# Design review: a minibinder for an SgcJ/EcaC family oxidoreductase

The target is an actinomycete protein annotated as an SgcJ/EcaC family oxidoreductase; the sequence here may represent just one domain.

Target sequence: MVSPEQVQHVVDAYVAGTNAEERAAVLALFRPDAVWHDPVGQPPHVGHEGIGAFWDQVHALAERIELVPGDVIVAGNEAAMVFKIHTVVGGTSMEMDAVEIFEIGDDGRIVTLKAYWDMSRARTRPERG

The site includes a helical stretch from G50 to L61, strands bearing E63, V89, M94 and T124, and loops around P39–H45 and G90–G91. It mixes hydrophobic side chains with polar and acidic ones.

The binder is a 63-residue miniprotein, initially with no reliable placement on the target.

Starting sequence: MKEIIKELKDLQAELPLTGREWKALQRAINIAEKGYKEYGDDNVPASYMPGLWIVLPIFRQKQ

The two are predicted to dock like this:
């Protein structure tokens, strides 16, 4: 059975790997058949193939992506993370509040990841020189 | 998908963009066109859609 410490570790590794742009390390956190809903309400990214494609296209479009974690609440084999997303696209900085829900399997890997965010709430401003 | 590509192209042509902004829109257009070419208008996987979720809203706000 996965421990709360292992669930927390996966969340921490996801944040660290994303911020360091470590594609392989982040992909390895997911089961090969994992499902990533990002955002919830759109067709999901399925398996390492779908998740890797999503990673590649987001990182090709964005000049910078940073996840800034706030509260992380672990319950059983799941965690909810409240966080901010900072991105730079075309020199424009954007900040957005988001929540992600992680479901961790008995092997300590992500079975399901659900990202809740709404672009209409994004705050944008020109990048300063 | 066709409508989305048209909107991205319209924004790229109509807005007073820096070169950096123009290139960001062009990357989004390229990704969307690749998805459309491979899957058709209604079946494009979400992995080809980050232009919609990241790039399009930024540039809609510049109109």
């Amino acid at each position: 059975m996965v421990s709360p410490e292992q669930v927390q570790h996966v969340v921490d590794a996801y944040v660290a790997g994303t911020n360091a742009e470590e594609r392989a390390a982040v992909l390895a956190l997911f089961r090969p058949d994992a499902v990533w809903h990002d955002p919830v309400g759109q067709p999901p990214h399925v398996g390492h193939e779908g998740i890797g494609a999503f990673w590649d296209q987001v990182h090709a479009l964005a000049e910078r992506i940073e996840l800034v974690p706030g509260d992380v609440i672990v319950a059983g084999n799941e965690a909810a993370m409240v966080f901010k997303i900072h991105t730079v696209v075309g020199g424009t900085s954007m900040e957005m509040d988001a929540v992600e829900i992680f479901e961790i399997g008995d092997d300590g890997r992500i079975v399901t990841l659900k990202a809740y965010w709404d672009m209409s709430r994004a705050r944008t401003r020109p990048e300063r020189g | 998908m066709k409508e989305i590509i048209k909107e991205l192209k319209d924004l790229q042509a109509e807005l007073p963009l820096t070169g950096r902004e123009w290139k960001a829109l062009q990357r989004a257009i390229n990704i969307a066109e690749k998805g459309y070419k491979e899957y058709g208008d209604d079946n494009v996987p979400a992995s080809y859609m980050p232009g919609l979720w990241i790039v399009l809203p930024i540039f809609r706000q510049k109109q």

All structures here are computer models, and every effect on binding is predicted from them rather than measured. Each variant is built on the current lead, meaning the best design so far, and compared with it.

## 1. I58→K

I58→K, in binder helix 3, merits a look because it is predicted to impair binding. Neither version has a dependable position on the target, so contacts cannot explain the cost of trading a hydrophobic side chain for a charged one. The starting design stays the lead.

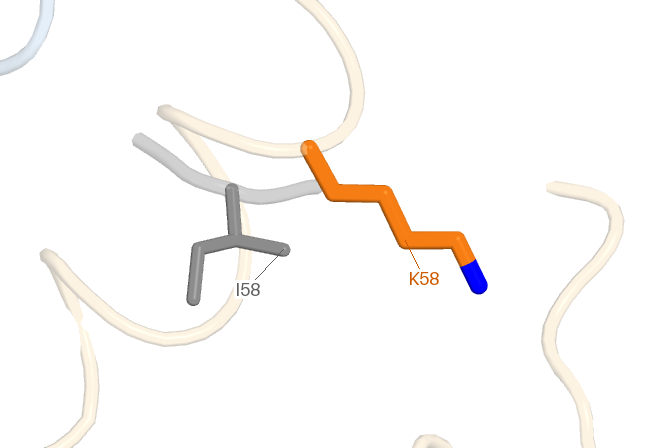
I58→K, with the old binder laid onto the new pose and the old side chain gray, the new orange; target residues, blue in these close-ups, are too distant to draw. In every panel, a dashed line is a polar contact in that particular model; only those that persist from model to model count as bonds in the text.

## 2. I31→Q

With I31→Q in binder helix 2, predicted binding goes up. The previously unplaced binder now settles on the target helix, where Q31 hydrogen-bonds to the backbone of Q57 and lies against Q57 and L61. Glutamine probably helps by adding a polar tip, which isoleucine lacks, while retaining enough carbon chain to pack. This variant becomes the lead.

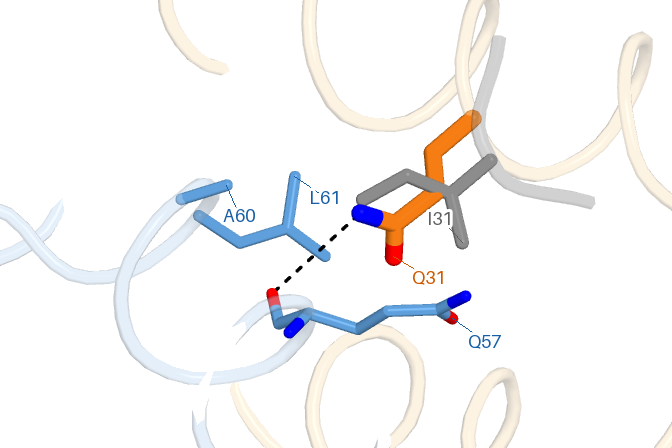
I31→Q with target Q57, A60 and L61.

## 3. Y48→F

Once Y48→F is made in binder helix 3, binding is expected to decrease. Y48 rests against target Q57 and hydrogen-bonds to it through its own backbone, whereas F48 only grazes it. Binder P50 gains contact with target V58, but binder I54 leaves target M94. The missing hydroxyl is not the group that formed the bond, so its removal may act indirectly, by shifting the helix. Tyrosine stays.

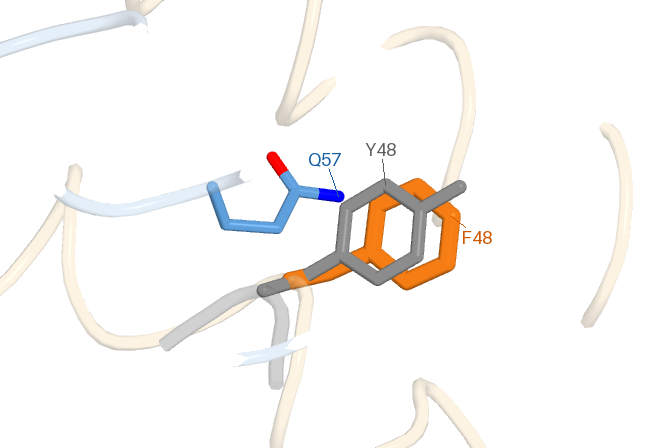
Y48→F with target Q57.

## 4. Q31→R

The Q31→R variant's predicted affinity stays about level with the current lead. Like glutamine, arginine hydrogen-bonds to target Q57 and leans on L61, although the bond is no longer to the backbone and the packing against Q57 goes. A flexible stem ending in a hydrogen-bond donor seems sufficient here, with no evident benefit from charge. Q31 is retained.

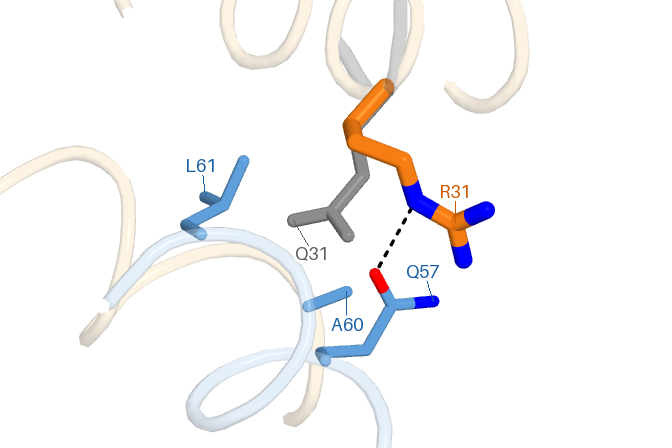
Q31→R with target Q57, A60 and L61.

## 5. R27→M

R27→M, in binder helix 2, deserves attention because it weakens modelled binding. Arginine forms a salt bridge with target E63; neutral methionine instead packs against target A60 and L61. Elsewhere, binder P50 picks up target V58, while the binder's I54 and Q61 lose, respectively, packing with target M94 and a hydrogen bond to T124. The new hydrophobic contacts apparently cannot repay these losses, and R27 stays.

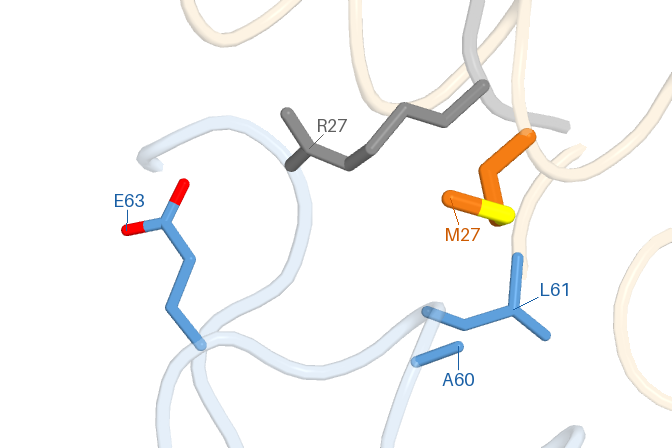
R27→M with target A60, L61 and E63.

## 6. Q61→L

Q61→L in binder helix 3 sends predicted binding down. Glutamine both touches target T124 and hydrogen-bonds to it. Leucine preserves the touch but has no polar group for the threonine, which plausibly explains the decline despite a new contact between binder I54 and target T87. The lead is unchanged.

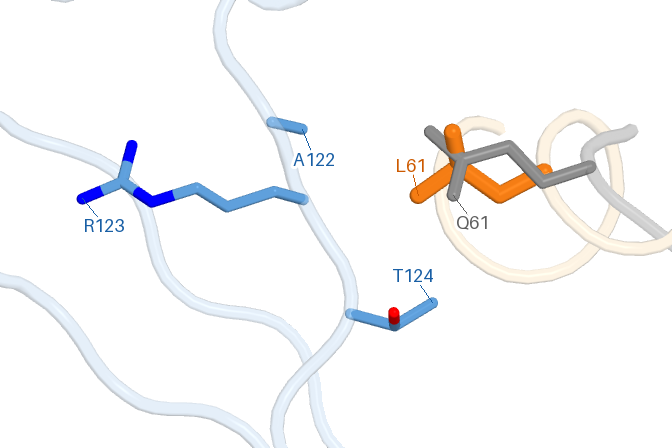
Binder Q61→L with target A122, R123 and T124.

## 7. L52→M

With L52→M in binder helix 3, binding is expected to fall. Leucine only brushes target L61, yet with methionine the binder can no longer be placed reliably. So faint a contact explains little, though branched leucine might support the binder's own packing better than flexible methionine. L52 remains.

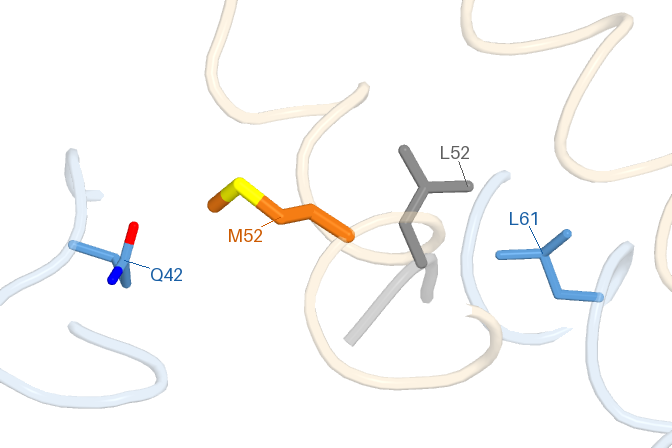
L52→M with target Q42 and L61.

## 8. R20→F

The R20→F variant's predicted affinity sinks far below the current lead. From binder helix 2, R20 forms a salt bridge with target E63 and lies over the G90–G91 loop. With phenylalanine, no convincing binding arrangement remains. A likely reason is that its nonpolar ring offers the carboxylate neither a charge nor a hydrogen bond. The mutation is dropped.

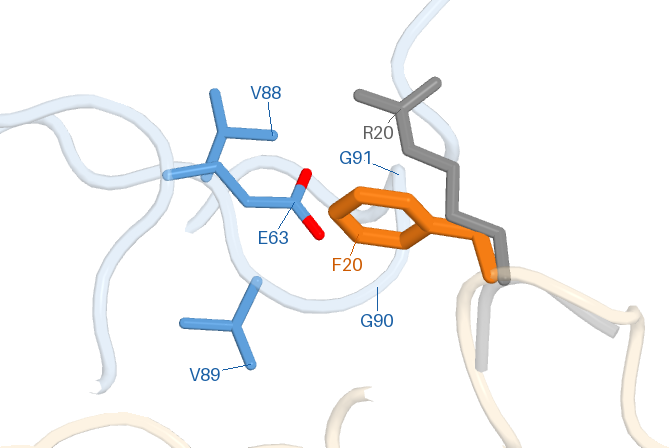
R20→F, laid onto the earlier design's pose, with target E63 and V88–G91.

## 9. R20→H

R20→H is instructive because it leaves predicted binding about where it is. Histidine replaces the salt bridge with a hydrogen bond to target E63, and packs against E63 and G90. Set beside phenylalanine, this suggests that a ring is acceptable and a full positive charge optional, provided E63 has a polar partner. The lead keeps R20.

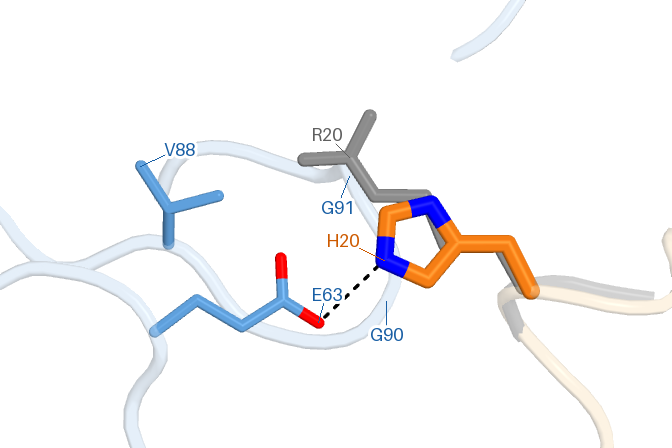
R20→H with target E63, V88, G90 and G91.

## 10. A24→N

A24→N in binder helix 2 brings predicted binding sharply down. Alanine just skims target V89 and G90, and the asparagine variant has no trustworthy pose. The gap may be too tight for a larger, polar side chain, and asparagine is also a poorer helix former. A24 stays.

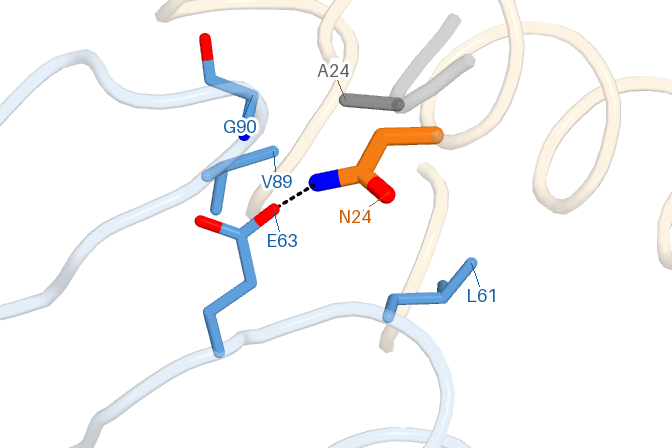
A24→N with target L61, E63, V89 and G90.

## 11. G19→P

Once G19→P is introduced at the start of binder helix 2, binding is expected to increase. Neither residue makes lasting contact with the target, so the interface offers no direct explanation. Proline often suits the beginning of a helix, and replacing flexible glycine may steady the neighbouring binder residues R20 and E21. P19 joins Q31 in the lead.

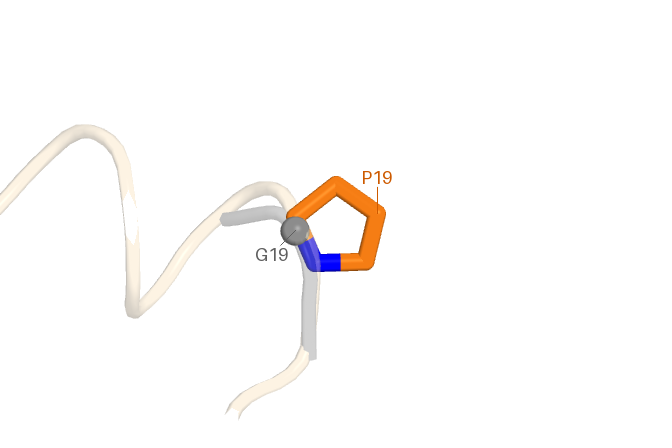
G19→P, with no target residue near enough to draw.

## 12. E21→A

The E21→A variant's modelled affinity falls far below the current lead. In binder helix 2, glutamate packs against target G90; with alanine, the whole binder's position becomes uncertain. That modest contact hardly accounts for such a loss, so E21 may also matter for the binder's shape or charge balance. It is kept.

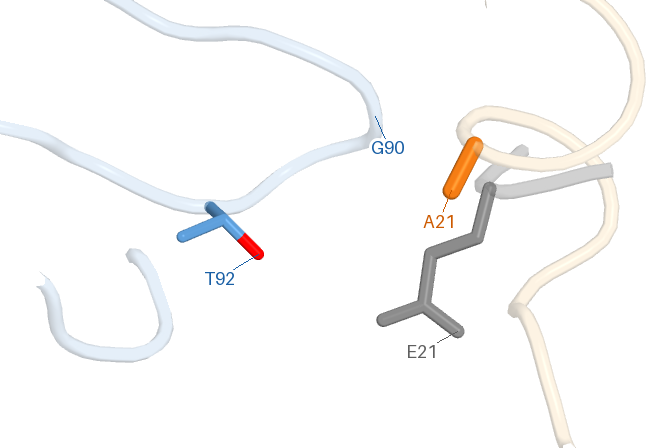
E21→A, laid onto the earlier design's pose, with target G90 and T92.

## 13. S47→P

S47→P, in binder helix 3, is worth examining because it greatly impairs predicted binding. Serine tucks against target A53 and F54 and hydrogen-bonds to Q57, while proline holds no steady contact. Binder A46, Y48 and W53 also lose their packing against target P43, Q57 and P39, respectively. Proline has neither a hydroxyl nor a backbone NH, and its ring probably dislodges this whole segment. S47 stays.

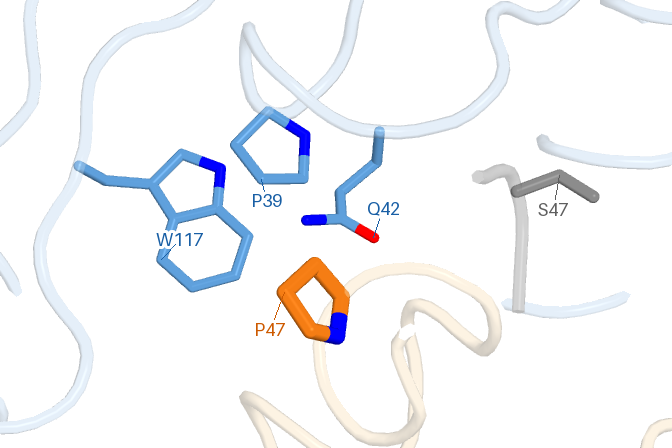
S47→P, with the old binder laid onto the new pose, and target P39, Q42 and W117.

## 14. Y48→T

For Y48→T, predicted binding is far down. Threonine keeps the backbone hydrogen bond to target Q57 but loses tyrosine's packing against it. Binder A46 leaves target P43, and binder S47 leaves target A53 and F54, while binder P50 gains target V58. Since phenylalanine also falls short, neither a ring nor a hydroxyl alone seems enough to seat this segment. Y48 is retained.

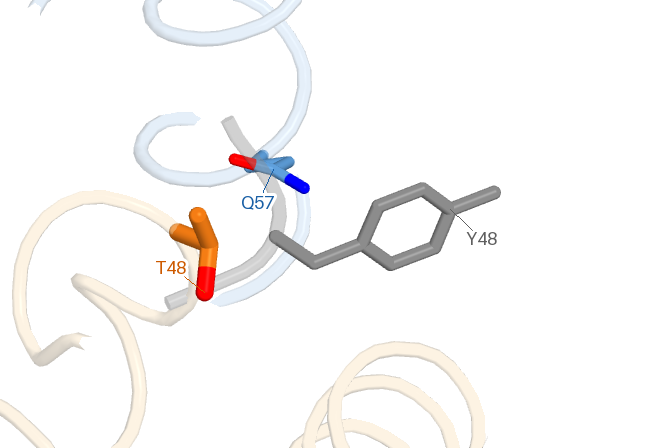
Y48→T with target Q57.

## 15. A46→P

With A46→P at the start of binder helix 3, binding is expected to rise. Alanine touches target P43, and proline reaches both P43 and P44. Its ring may complement this proline-rich loop while stiffening the helix entrance. Unlike its neighbour S47, A46 has no hydrogen bond to the target to sacrifice. P46 is carried forward with P19 and Q31.

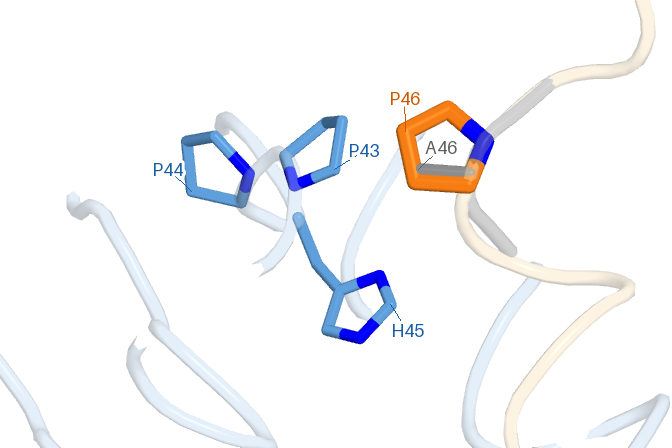
A46→P with target P43, P44 and H45.

## 16. P57→F

The P57→F variant's predicted affinity rises far above the current lead. In binder helix 3, proline touches only target M119, whereas phenylalanine spreads across M94, M119, A122 and T124. Binder L52, I54 and V55 also gain packing against target L61, T87 and V89, respectively. In exchange, binder A24 leaves target V89, binder P46 leaves target P44, and binder R27 loses a hydrogen bond to the target's A60 backbone.

The aromatic ring probably fills a methionine-lined patch, and removing a proline may also regularize the helix; this mutation cannot separate the two effects. F57 is kept.

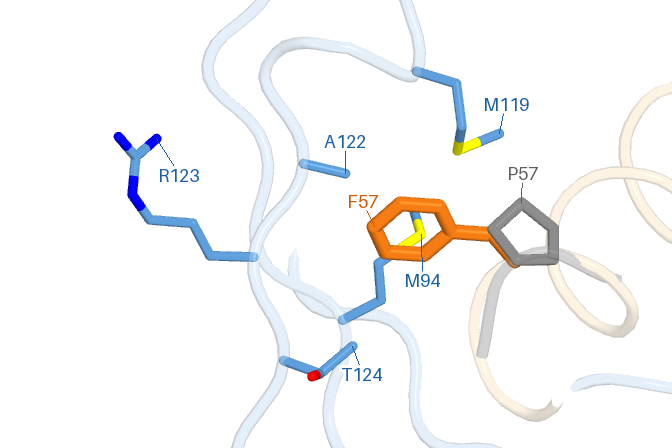
Binder P57→F with target M94, M119, A122, R123 and T124.

## The resulting design

The best design overall combines G19→P, I31→Q, A46→P and P57→F. It is predicted to bind far better than the starting design, and its interface is modelled with confidence.

Final sequence: MKEIIKELKDLQAELPLTPREWKALQRAINQAEKGYKEYGDDNVPPSYMPGLWIVLFIFRQKQ

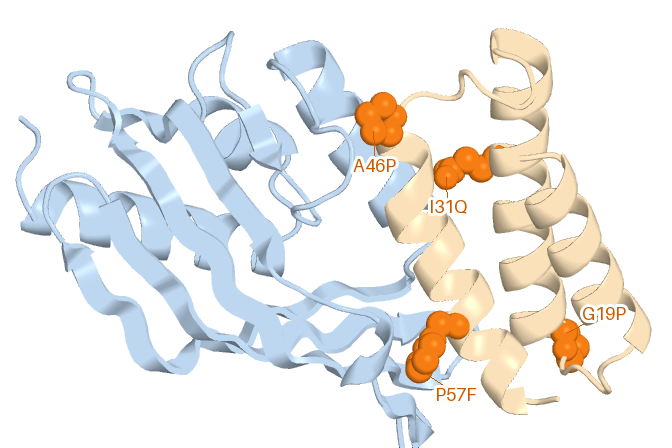
The final complex, with the target pale blue, the binder pale orange and side chains that differ from the start as orange spheres.

## What this target wants

The predictions favor a largely hydrophobic face on binder helix 3, with an aromatic residue at position 57 against target M94 and M119. Alongside it, binder I54, V55 and I58 cover the target surface around T87, V89 and M94, and binder L52 meets target L61. Binder P50 rests on target F54 and W117, and binder W53 on target P39 and Q42. Of these supporting positions, only 52 and 58 are tested, so the other preferences rest on contacts alone.

The models also favor polar partners for target E63 and Q57. E63 pairs with binder R27 and with arginine or histidine at binder position 20; in the final model, R20 also reaches target E127. Target Q57 is met by glutamine or arginine at binder position 31, together with the binder's small, polar S47 and its Y48. Proline is favored at the helix starts, binder positions 19 and 46.

The predictions discourage nonpolar replacements for binder R20, R27 and Q61, although Q61's hydrogen bond is absent from the final model, where binder K62 bonds to target T92. They also disfavor proline at binder position 47, phenylalanine or threonine at 48, and lysine at 58. Finally, they favor keeping binder E21, A24 and L52, where light contacts give little warning of how much a mutation can cost.